Biochemist: Which surface does the binder cover? The target is a putative PIN-family toxin component of a toxin-antitoxin system from a Planctomycetota bacterium.

Target sequence: MNDVRCVVDTNVIIGALLFAESVPGRAFKRALGEGEIIASIEFVEELQRVLNRQKFDRYITLEEREDFLETFVQRVILVAVAESLDVCRDPKDNMVLELAVAGNADTILTGDEDLLALHPFRGIAIARPIDFVGDFQS

Starting minibinder, 63 residues: PLKHDPRYALRLMKLSTEAGTIEFVKRDRAWLQAHPDATQEEYNAFVDRLWAELRRKYGPENQ

Co-folded model of the target and the binder:
């Protein structure tokens, strides 16, 4: 019954889009259905940049990625981010942490080892998609 | 926490220039840092003005 506020790392979102039945796909679907996903303007722009990389052209059309981004923006809660963090070497990782703090996230879903090593960050859980789906199926 | 109307995010994503989006993010963060006690209404007014300015500067109307 309690909604879980989630930040879903861009690579997890990409995996979910490309491979809906994968672990990232199931985690993304659970976050949308059983919780709330938060994002920032900067996060959406980073997601757009990643989705527009040429290596994805063979998997998704321009129309499909535009439709996905539009739906994503309308489904998430867009929060304003004021605080700058310099915790990680990668600015993308700092952006994810900044968003999670600003939006009072319960969980960050990521496969990034640099982020996972920070768990828990200011009371925010940082978990792999497989641990979030809660299933260990043999 | 202060929030964005999704319509502004969608409009920003459709700006044709990377420079416009970089400037929006930079000025948005600077304003928020300068106004830690801003209400949602005050923030919305700022975002409206910023969007109008950036659309004039970077939008197709300036072709």
């Amino acid at each position: 019954m309690n909604d879980v506020r989630c930040v879903v790392d861009t690579n997890v979102i990409i995996g979910a889009l490309l491979f809906a039945e994968s672990v990232p796909g199931r985690a993304f679907k659970r976050a949308l259905g059983e919780g709330e996903i938060i994002a920032s303007i900067e996060f959406v722009e980073e997601l757009q940049r990643v989705l527009n990389r040429q290596k994805f052209d063979r998997y998704i059309t321009l129309e499909e990625r535009e439709d996905f981004l539009e739906t994503f923006v309308q489904r998430v809660i867009l929060v304003a981010v004021a605080e700058s963090l310099d915790v990680c070497r990668d600015p993308k990782d700092n952006m994810v942490l900044e968003l999670a703090v600003a939006g009072n996230a319960d969980t960050i879903l990521t496969g990034d080892e640099d982020l996972l090593a920070l768990h828990p960050f200011r009371g925010i859980a940082i978990a792999r998609p497989i641990d979030f789906v809660g299933d260990f199926q043999s | 926490p202060l929030k964005h109307d999704p319509r502004y995010a969608l409009r920003l994503m459709k700006l044709s220039t990377e420079a416009g989006t970089i400037e929006f993010v930079k000025r948005d963060r600077a304003w928020l840092q300068a106004h830690p006690d801003a209400t949602q209404e005050e923030y919305n007014a700022f975002v409206d003005r910023l969007w109008a300015e950036l659309r004039r500067k970077y939008g197709p109307e300036n072709q």

Structural biologist: It covers the target helices carrying Ile41 to Gln48 and Leu69 to Gln74, plus the loop from Ile77 to Ser84. All structures and binding effects here come from computer predictions, not measurements.

Biochemist: Each step modifies the parent sequence, the best design so far. The first is L10Q. Binder Leu10, in helix 1, rests against target Glu70, Val73 and Gln74. Would predicted binding differ?

Structural biologist: Yes, it weakens. Gln10 keeps only Gln74, and binder Arg29 loses a hydrogen bond to the target backbone. A polar amide probably covers Val73 less well than leucine.

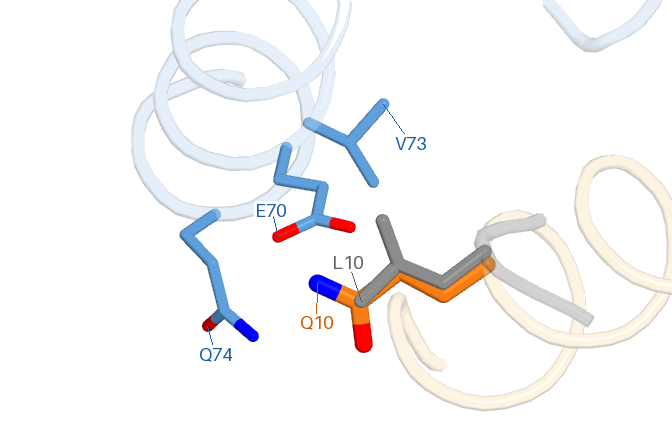
L10Q beside target Glu70, Val73 and Gln74, with the old side chain gray, the new one orange and target residues blue. Here and below, any dashes link polar atoms that lie close in one sampled model; some don't hold up in repeat predictions, and the text doesn't count them.

Biochemist: What happens to predicted affinity with A9L+R29W? Ala9 grazes target Ile41, Val73 and Leu78. Arg29, in helix 2, forms salt bridges with target Glu42 and Glu98 and hydrogen bonds with Ser84 and the Glu83 backbone.

Structural biologist: It falls sharply, and the binder cannot be placed reliably. Losing the charge pairs is a plausible cause, though Leu9 might also crowd the interface.

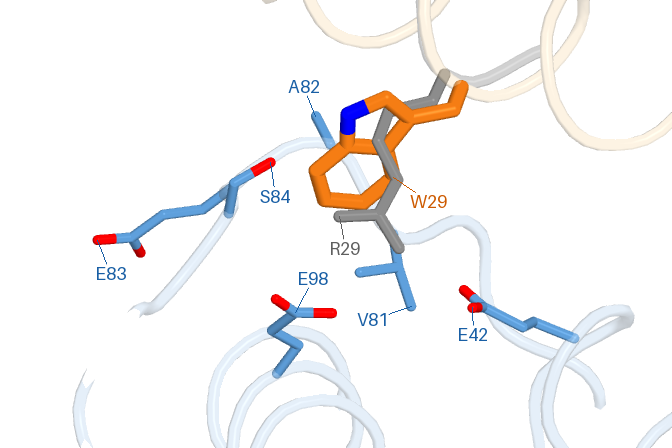
R29W, overlaid on the parent pose, near target Glu42, Glu83, Ser84 and Glu98.

Biochemist: Is L2E+L32F a predicted upgrade? Leu2, in the opening loop, hydrogen-bonds backbone to backbone with target Ala80. Leu32, in helix 2, lies against Ala80 and Ala82.

Structural biologist: No, a large downgrade, with no dependable binding arrangement. Glutamate could in principle keep that backbone bond, so the contacts leave the cause open.

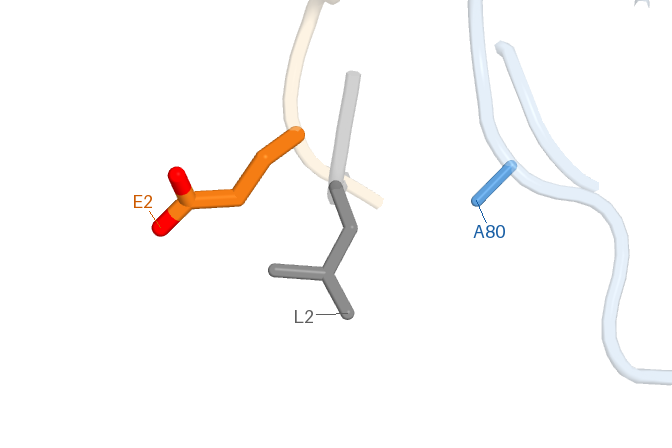
L2E beside target Ala80.

Biochemist: Does K3V+Y43F impair modelled binding? Lys3 touches target Ile77, and Tyr43, in helix 3, touches Ala80.

Structural biologist: Not at all; it enhances it, and this becomes the parent sequence. Val3 meets Leu78, Phe43 stays on Ala80, and binder Ala9 settles against Val73. Shedding a charge and a hydroxyl may suit this nonpolar stretch, but their contributions cannot be separated.

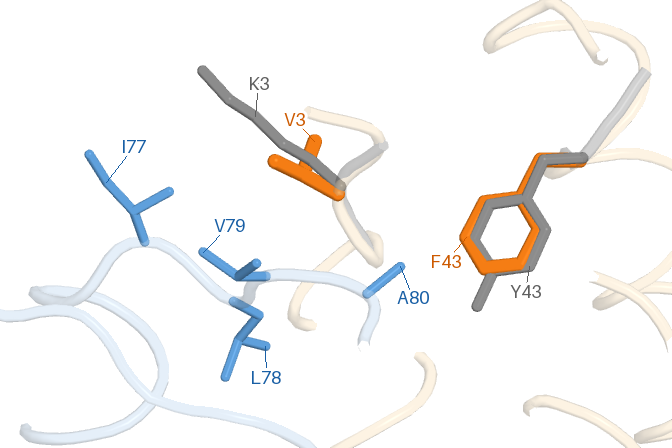
K3V+Y43F along target Ile77 to Ala80.

Biochemist: Pro6, in helix 1, sits against target Val73. Is predicted binding lower or higher after P6T?

Structural biologist: Neither; it is essentially the same, so Pro6 stays. Thr6 touches Val73 and Leu78, suggesting that another compact side chain can do the job.

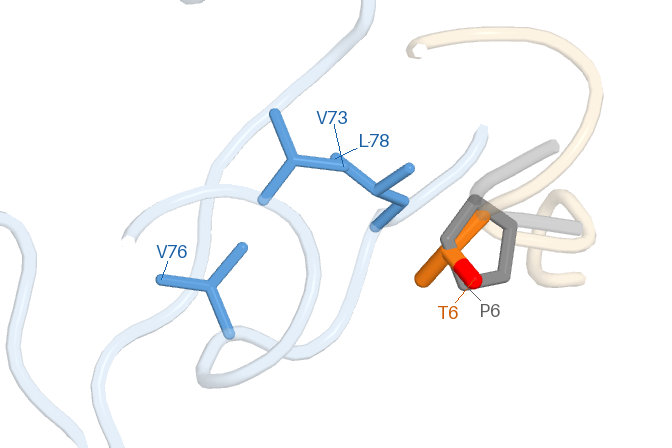
P6T near target Val73, Val76 and Leu78.

Biochemist: Would P1M+S16I change predicted binding? Pro1 only brushes target Val79 and Ala102, and loop residue Ser16 has no consistent partner.

Structural biologist: Yes, it strengthens, and both replacements carry forward. Met1 lies against Val79 and Gly103, while Ile16 still lacks a partner. Binder Lys14 gains Glu70 and Val25 gains Ile41, although Glu18 nears the like-charged Glu45. Methionine's reach is the visible explanation, but Ile16 could act indirectly.

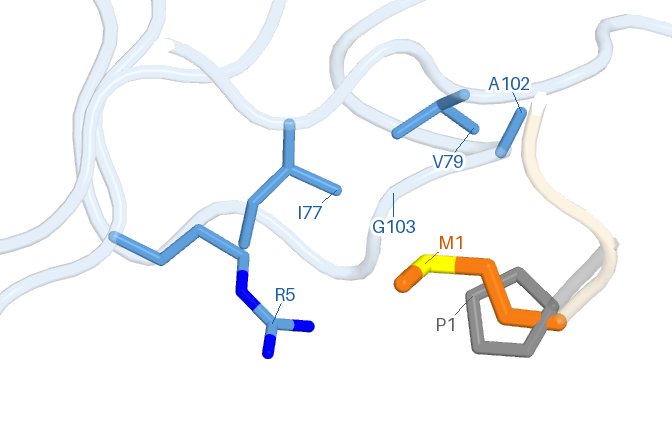
P1M near target Val79, Ala102 and Gly103.

Biochemist: What does R29Y+Q33I do to expected affinity? Arg29 has its polar network and also touches target Ala82. Gln33 touches Ala82 and hydrogen-bonds to its backbone.

Structural biologist: Affinity drops steeply. Tyr29 lies along Ala82, Glu83 and Ser84, and Ile33 touches Ala82, but their salt bridges and hydrogen bonds are gone. Packing alone apparently cannot compensate.

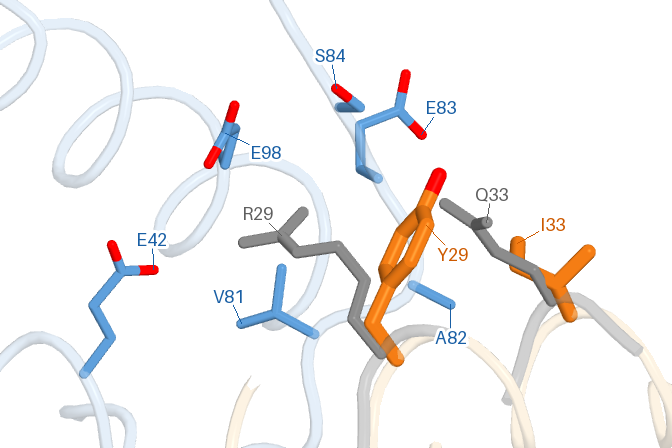
R29Y+Q33I near target Glu42, Ala82 to Ser84, and Glu98.

Biochemist: Asp5, just before helix 1, has only glancing contact with target Leu78. Is D5I an upgrade in the model?

Structural biologist: No, a severe downgrade, leaving the binder's placement uncertain. The contacts don't explain it. Aspartate often caps the start of a helix, so Asp5 may support the binder's own shape.

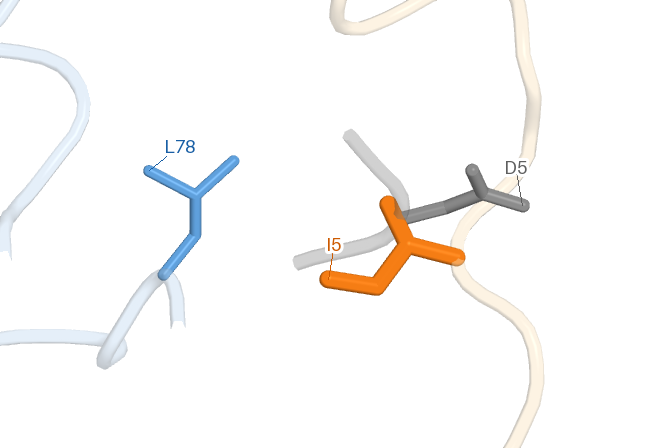
D5I, overlaid on the parent pose, beside target Leu78.

Biochemist: Leu32 covers target Ala80 and Ala82. Is predicted binding impaired by L32Y?

Structural biologist: No, it is preserved, and the parent sequence keeps leucine. Tyr32 covers the same alanines, and binder Arg29 picks up Val81. A ring evidently fits, which hints that Glu2 was the trouble in L2E+L32F.

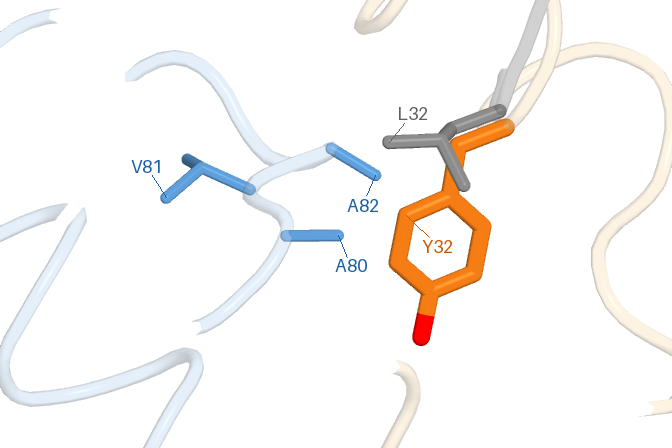
L32Y beside target Ala80, Val81 and Ala82.

Biochemist: Back to Leu10, against target Glu70, Val73 and Gln74. Does L10W leave computed binding lower or higher?

Structural biologist: Higher, and Trp10 joins the parent sequence. It gives up Gln74, keeps Glu70 and Val73, and reaches Val44 and Leu69. Binder Ala9 and Met13 shift toward Ile41. The broad indole probably buries nonpolar surface across both target helices, consistent with polar glutamine doing poorly here.

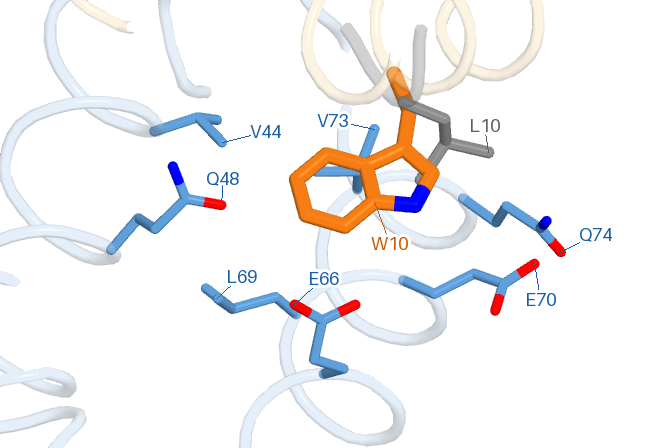
L10W among target Val44, Leu69, Glu70, Val73 and Gln74.

Biochemist: Would V3L+R7K bind any differently in the prediction? Val3 now only skims target Ile77, Leu78 and Ala80, while Arg7 leans on Gln74.

Structural biologist: Yes, more weakly. Leu3 gains Ile77 and Val79, but Lys7 finds no stable partner. Binder Trp10 loses Val44, Ala9 loses Ile41, and His4 loses its packing against Leu78. Either replacement might shift helix 1.

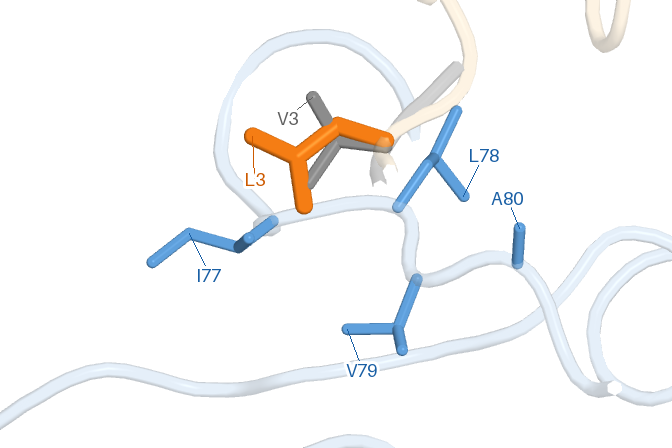
V3L along target Ile77 to Ala80.

Biochemist: What happens to modelled affinity with V3I+L32T? Val3 skims that same loop, and Leu32 spans target Ala80 and Ala82.

Structural biologist: It falls a long way. Ile3 touches Ile77, Thr32 keeps only Ala82, and Trp10 slips off Val44 and Leu69. Threonine may be too short where leucine and tyrosine both reach, though Ile3 could share the blame.

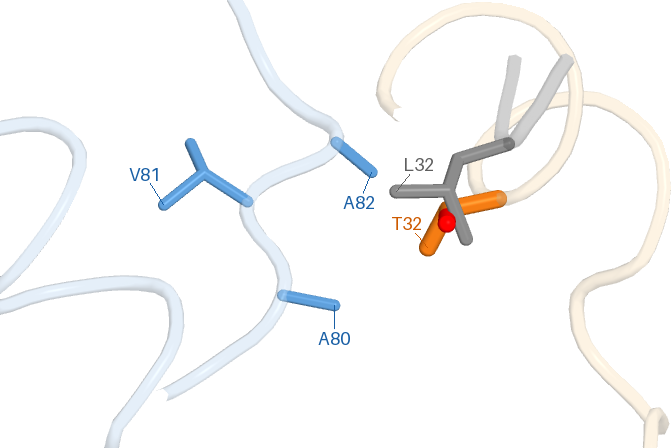
L32T beside target Ala80, Val81 and Ala82.

Biochemist: Is P6L+R29L expected to be an upgrade? Pro6 now contacts target Val73 and Leu78, and Arg29 bridges Glu42 and Glu98.

Structural biologist: No, a major downgrade, without a trustworthy model of the complex. Leucine cannot pair with those carboxylates, which may be enough to obscure any effect of Leu6.

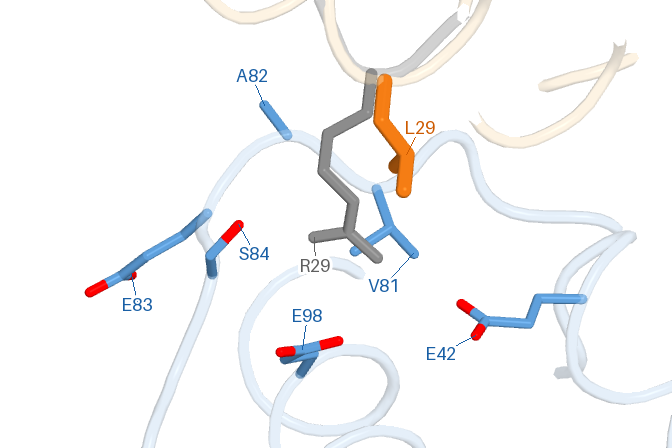
R29L, overlaid on the parent pose, near target Glu42, Glu83, Ser84 and Glu98.

Biochemist: Does R29E alone impair predicted binding? It reverses the charge facing target Glu42 and Glu98.

Structural biologist: Yes, severely. Glu29 still touches Ala82 and hydrogen-bonds to Ser84, but the salt bridges and the Glu83 bond vanish, and binder Trp10 and Met13 lose contacts too. This step isolates position 29, and suggests that the acidic site needs a positive partner.

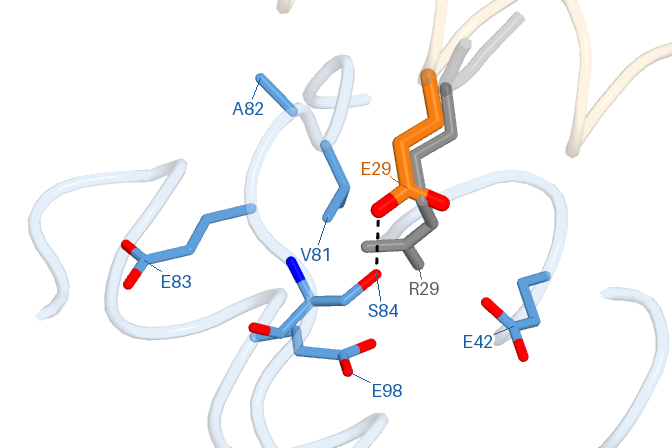
R29E near target Glu42, Glu83, Ser84 and Glu98.

Biochemist: Is expected binding lower or higher after F24Q+R29H? Phe24, in helix 2, covers target Ile41, and Arg29 holds the glutamates.

Structural biologist: Much lower, with no clear docking position. Histidine is shorter than arginine and mostly neutral, while glutamine offers Ile41 less nonpolar surface. Either could contribute.

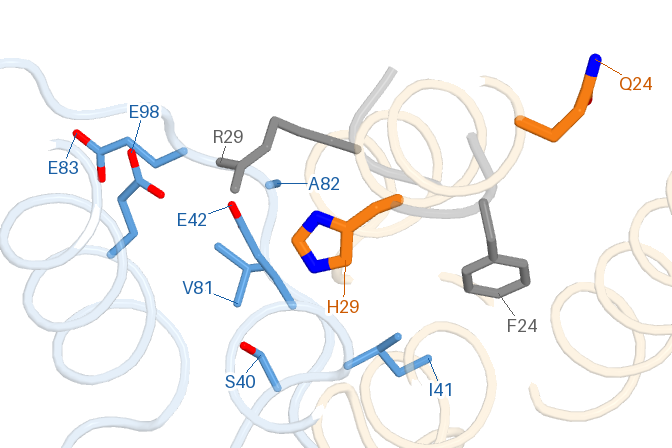
F24Q+R29H, overlaid on the parent pose, near target Ile41, Glu42 and Glu98.

Biochemist: Would L2V+R29I alter predicted binding? Leu2 makes the backbone bond to target Ala80, and Arg29 makes the salt bridges.

Structural biologist: Yes, it becomes far weaker, and the binder's position is unresolved. Uncharged Ile29 is the likelier cause, so this says little about Val2.

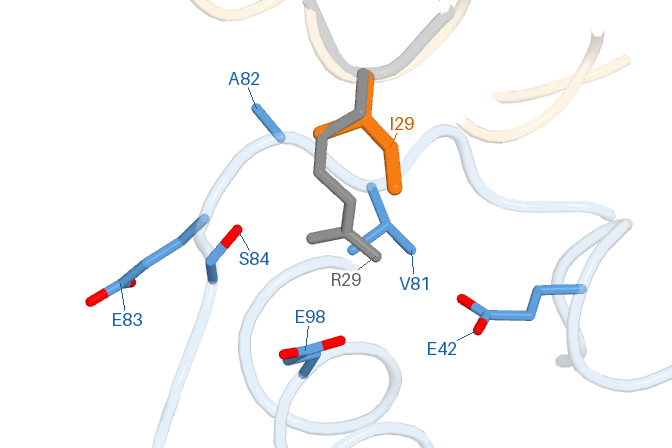
R29I, overlaid on the parent pose, near target Glu42, Glu83, Ser84 and Glu98.

Biochemist: What does P6Y+M13Y do to computed affinity? Pro6 touches target Val73 and Leu78. Met13, also in helix 1, touches Ile41, Val44 and Glu45.

Structural biologist: It plunges. Tyr6 trades Leu78 for Gln74, and Tyr13 swings toward Gln48, Glu66 and Leu69. Ala9 loses Ile41 and Trp10 loses Val44. Together, the added rings may be too bulky for the helix to seat properly.

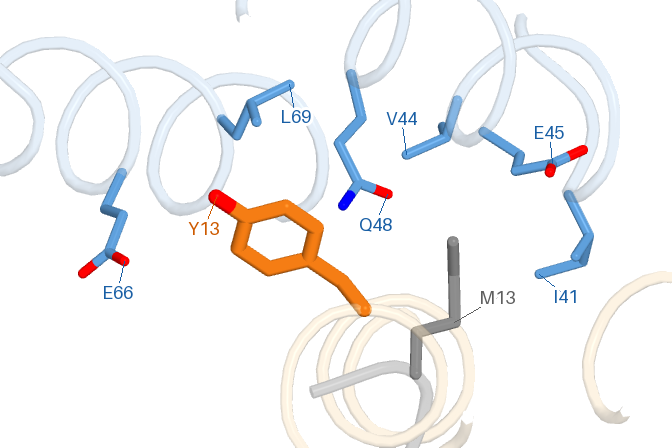
M13Y among target Ile41, Val44, Glu45, Gln48, Glu66 and Leu69.

Biochemist: Is M1Y+H4A a predicted upgrade? Met1 touches target Val79 and Gly103. His4 nestles against Ile41, Leu78 and Ala80, with a backbone hydrogen bond to Leu78.

Structural biologist: No, a big downgrade. Tyr1 keeps methionine's partners and adds a hydrogen bond to target Arg5. Ala4 holds on to Leu78 but loses Ile41 and Ala80. The missing histidine ring seems the likelier cause, though it isn't tested alone.

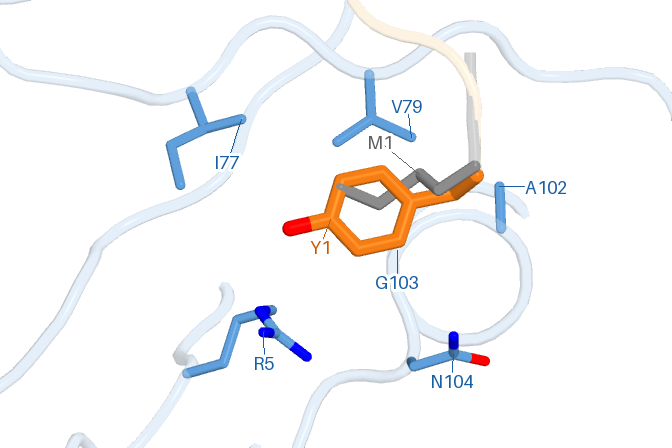
M1Y near target Arg5, Val79 and Gly103.

Biochemist: Does V3I+R29M impair modelled binding? Val3 lightly touches the target loop, and Arg29 ties together Glu42, Glu98, Glu83 and Ser84.

Structural biologist: Yes, heavily. Ile3 still only skims the loop, and Met29 retains just Ala82. Methionine is long and flexible but lacks arginine's charge and hydrogen-bond donors, which probably explains much of the loss.

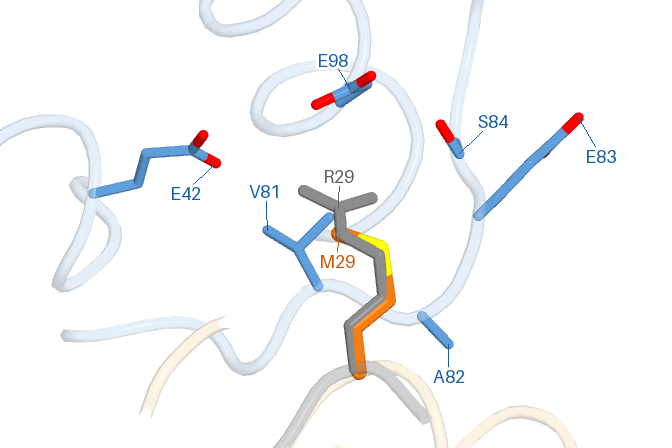
R29M near target Glu42, Ala82, Ser84 and Glu98.

Biochemist: Which design comes out best overall?

Structural biologist: The one carrying P1M+K3V+L10W+S16I+Y43F. Its predicted binding is far better than the starting design's, and its interface is modelled with confidence.

Final sequence: MLVHDPRYAWRLMKLITEAGTIEFVKRDRAWLQAHPDATQEEFNAFVDRLWAELRRKYGPENQ

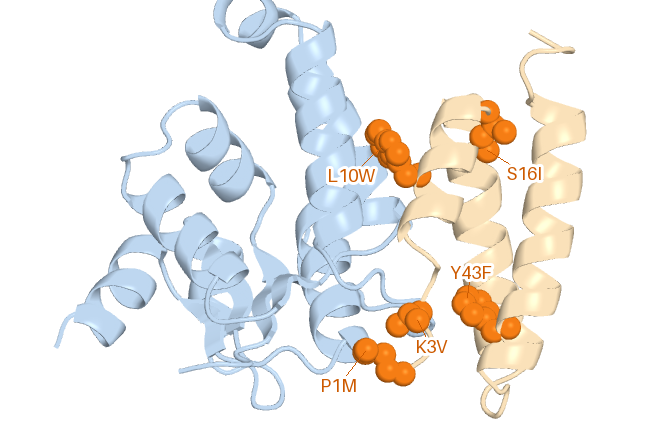
The final complex, with the target pale blue, the binder pale orange and side chains that differ from the start as orange spheres.

Biochemist: So what does this target want from a binder?

Structural biologist: The predictions favor arginine at binder position 29, facing target Glu42 and Glu98, and a large hydrophobic side chain at 10, with tryptophan the best tried, over Val44, Leu69 and Val73. Binder Ala9, Met13, Phe24 and Val25 surround target Ile41, while Lys14 and Glu18 form salt bridges with Glu66 and Arg49.

Along the target loop, they favor backbone hydrogen bonds from binder positions 2 and 4, the His4 ring, Gln33 at Ala82, and leucine or tyrosine at 32. Position 6 suits compact proline or threonine. Met1, Val3, Ile16 and Phe43 are supported only as pairs.

The clearest things to avoid are replacing Arg29, making position 10 polar, and swapping Asp5 for isoleucine. Paired replacements also caution against tyrosines at 6 and 13, or short side chains at 4 and 32.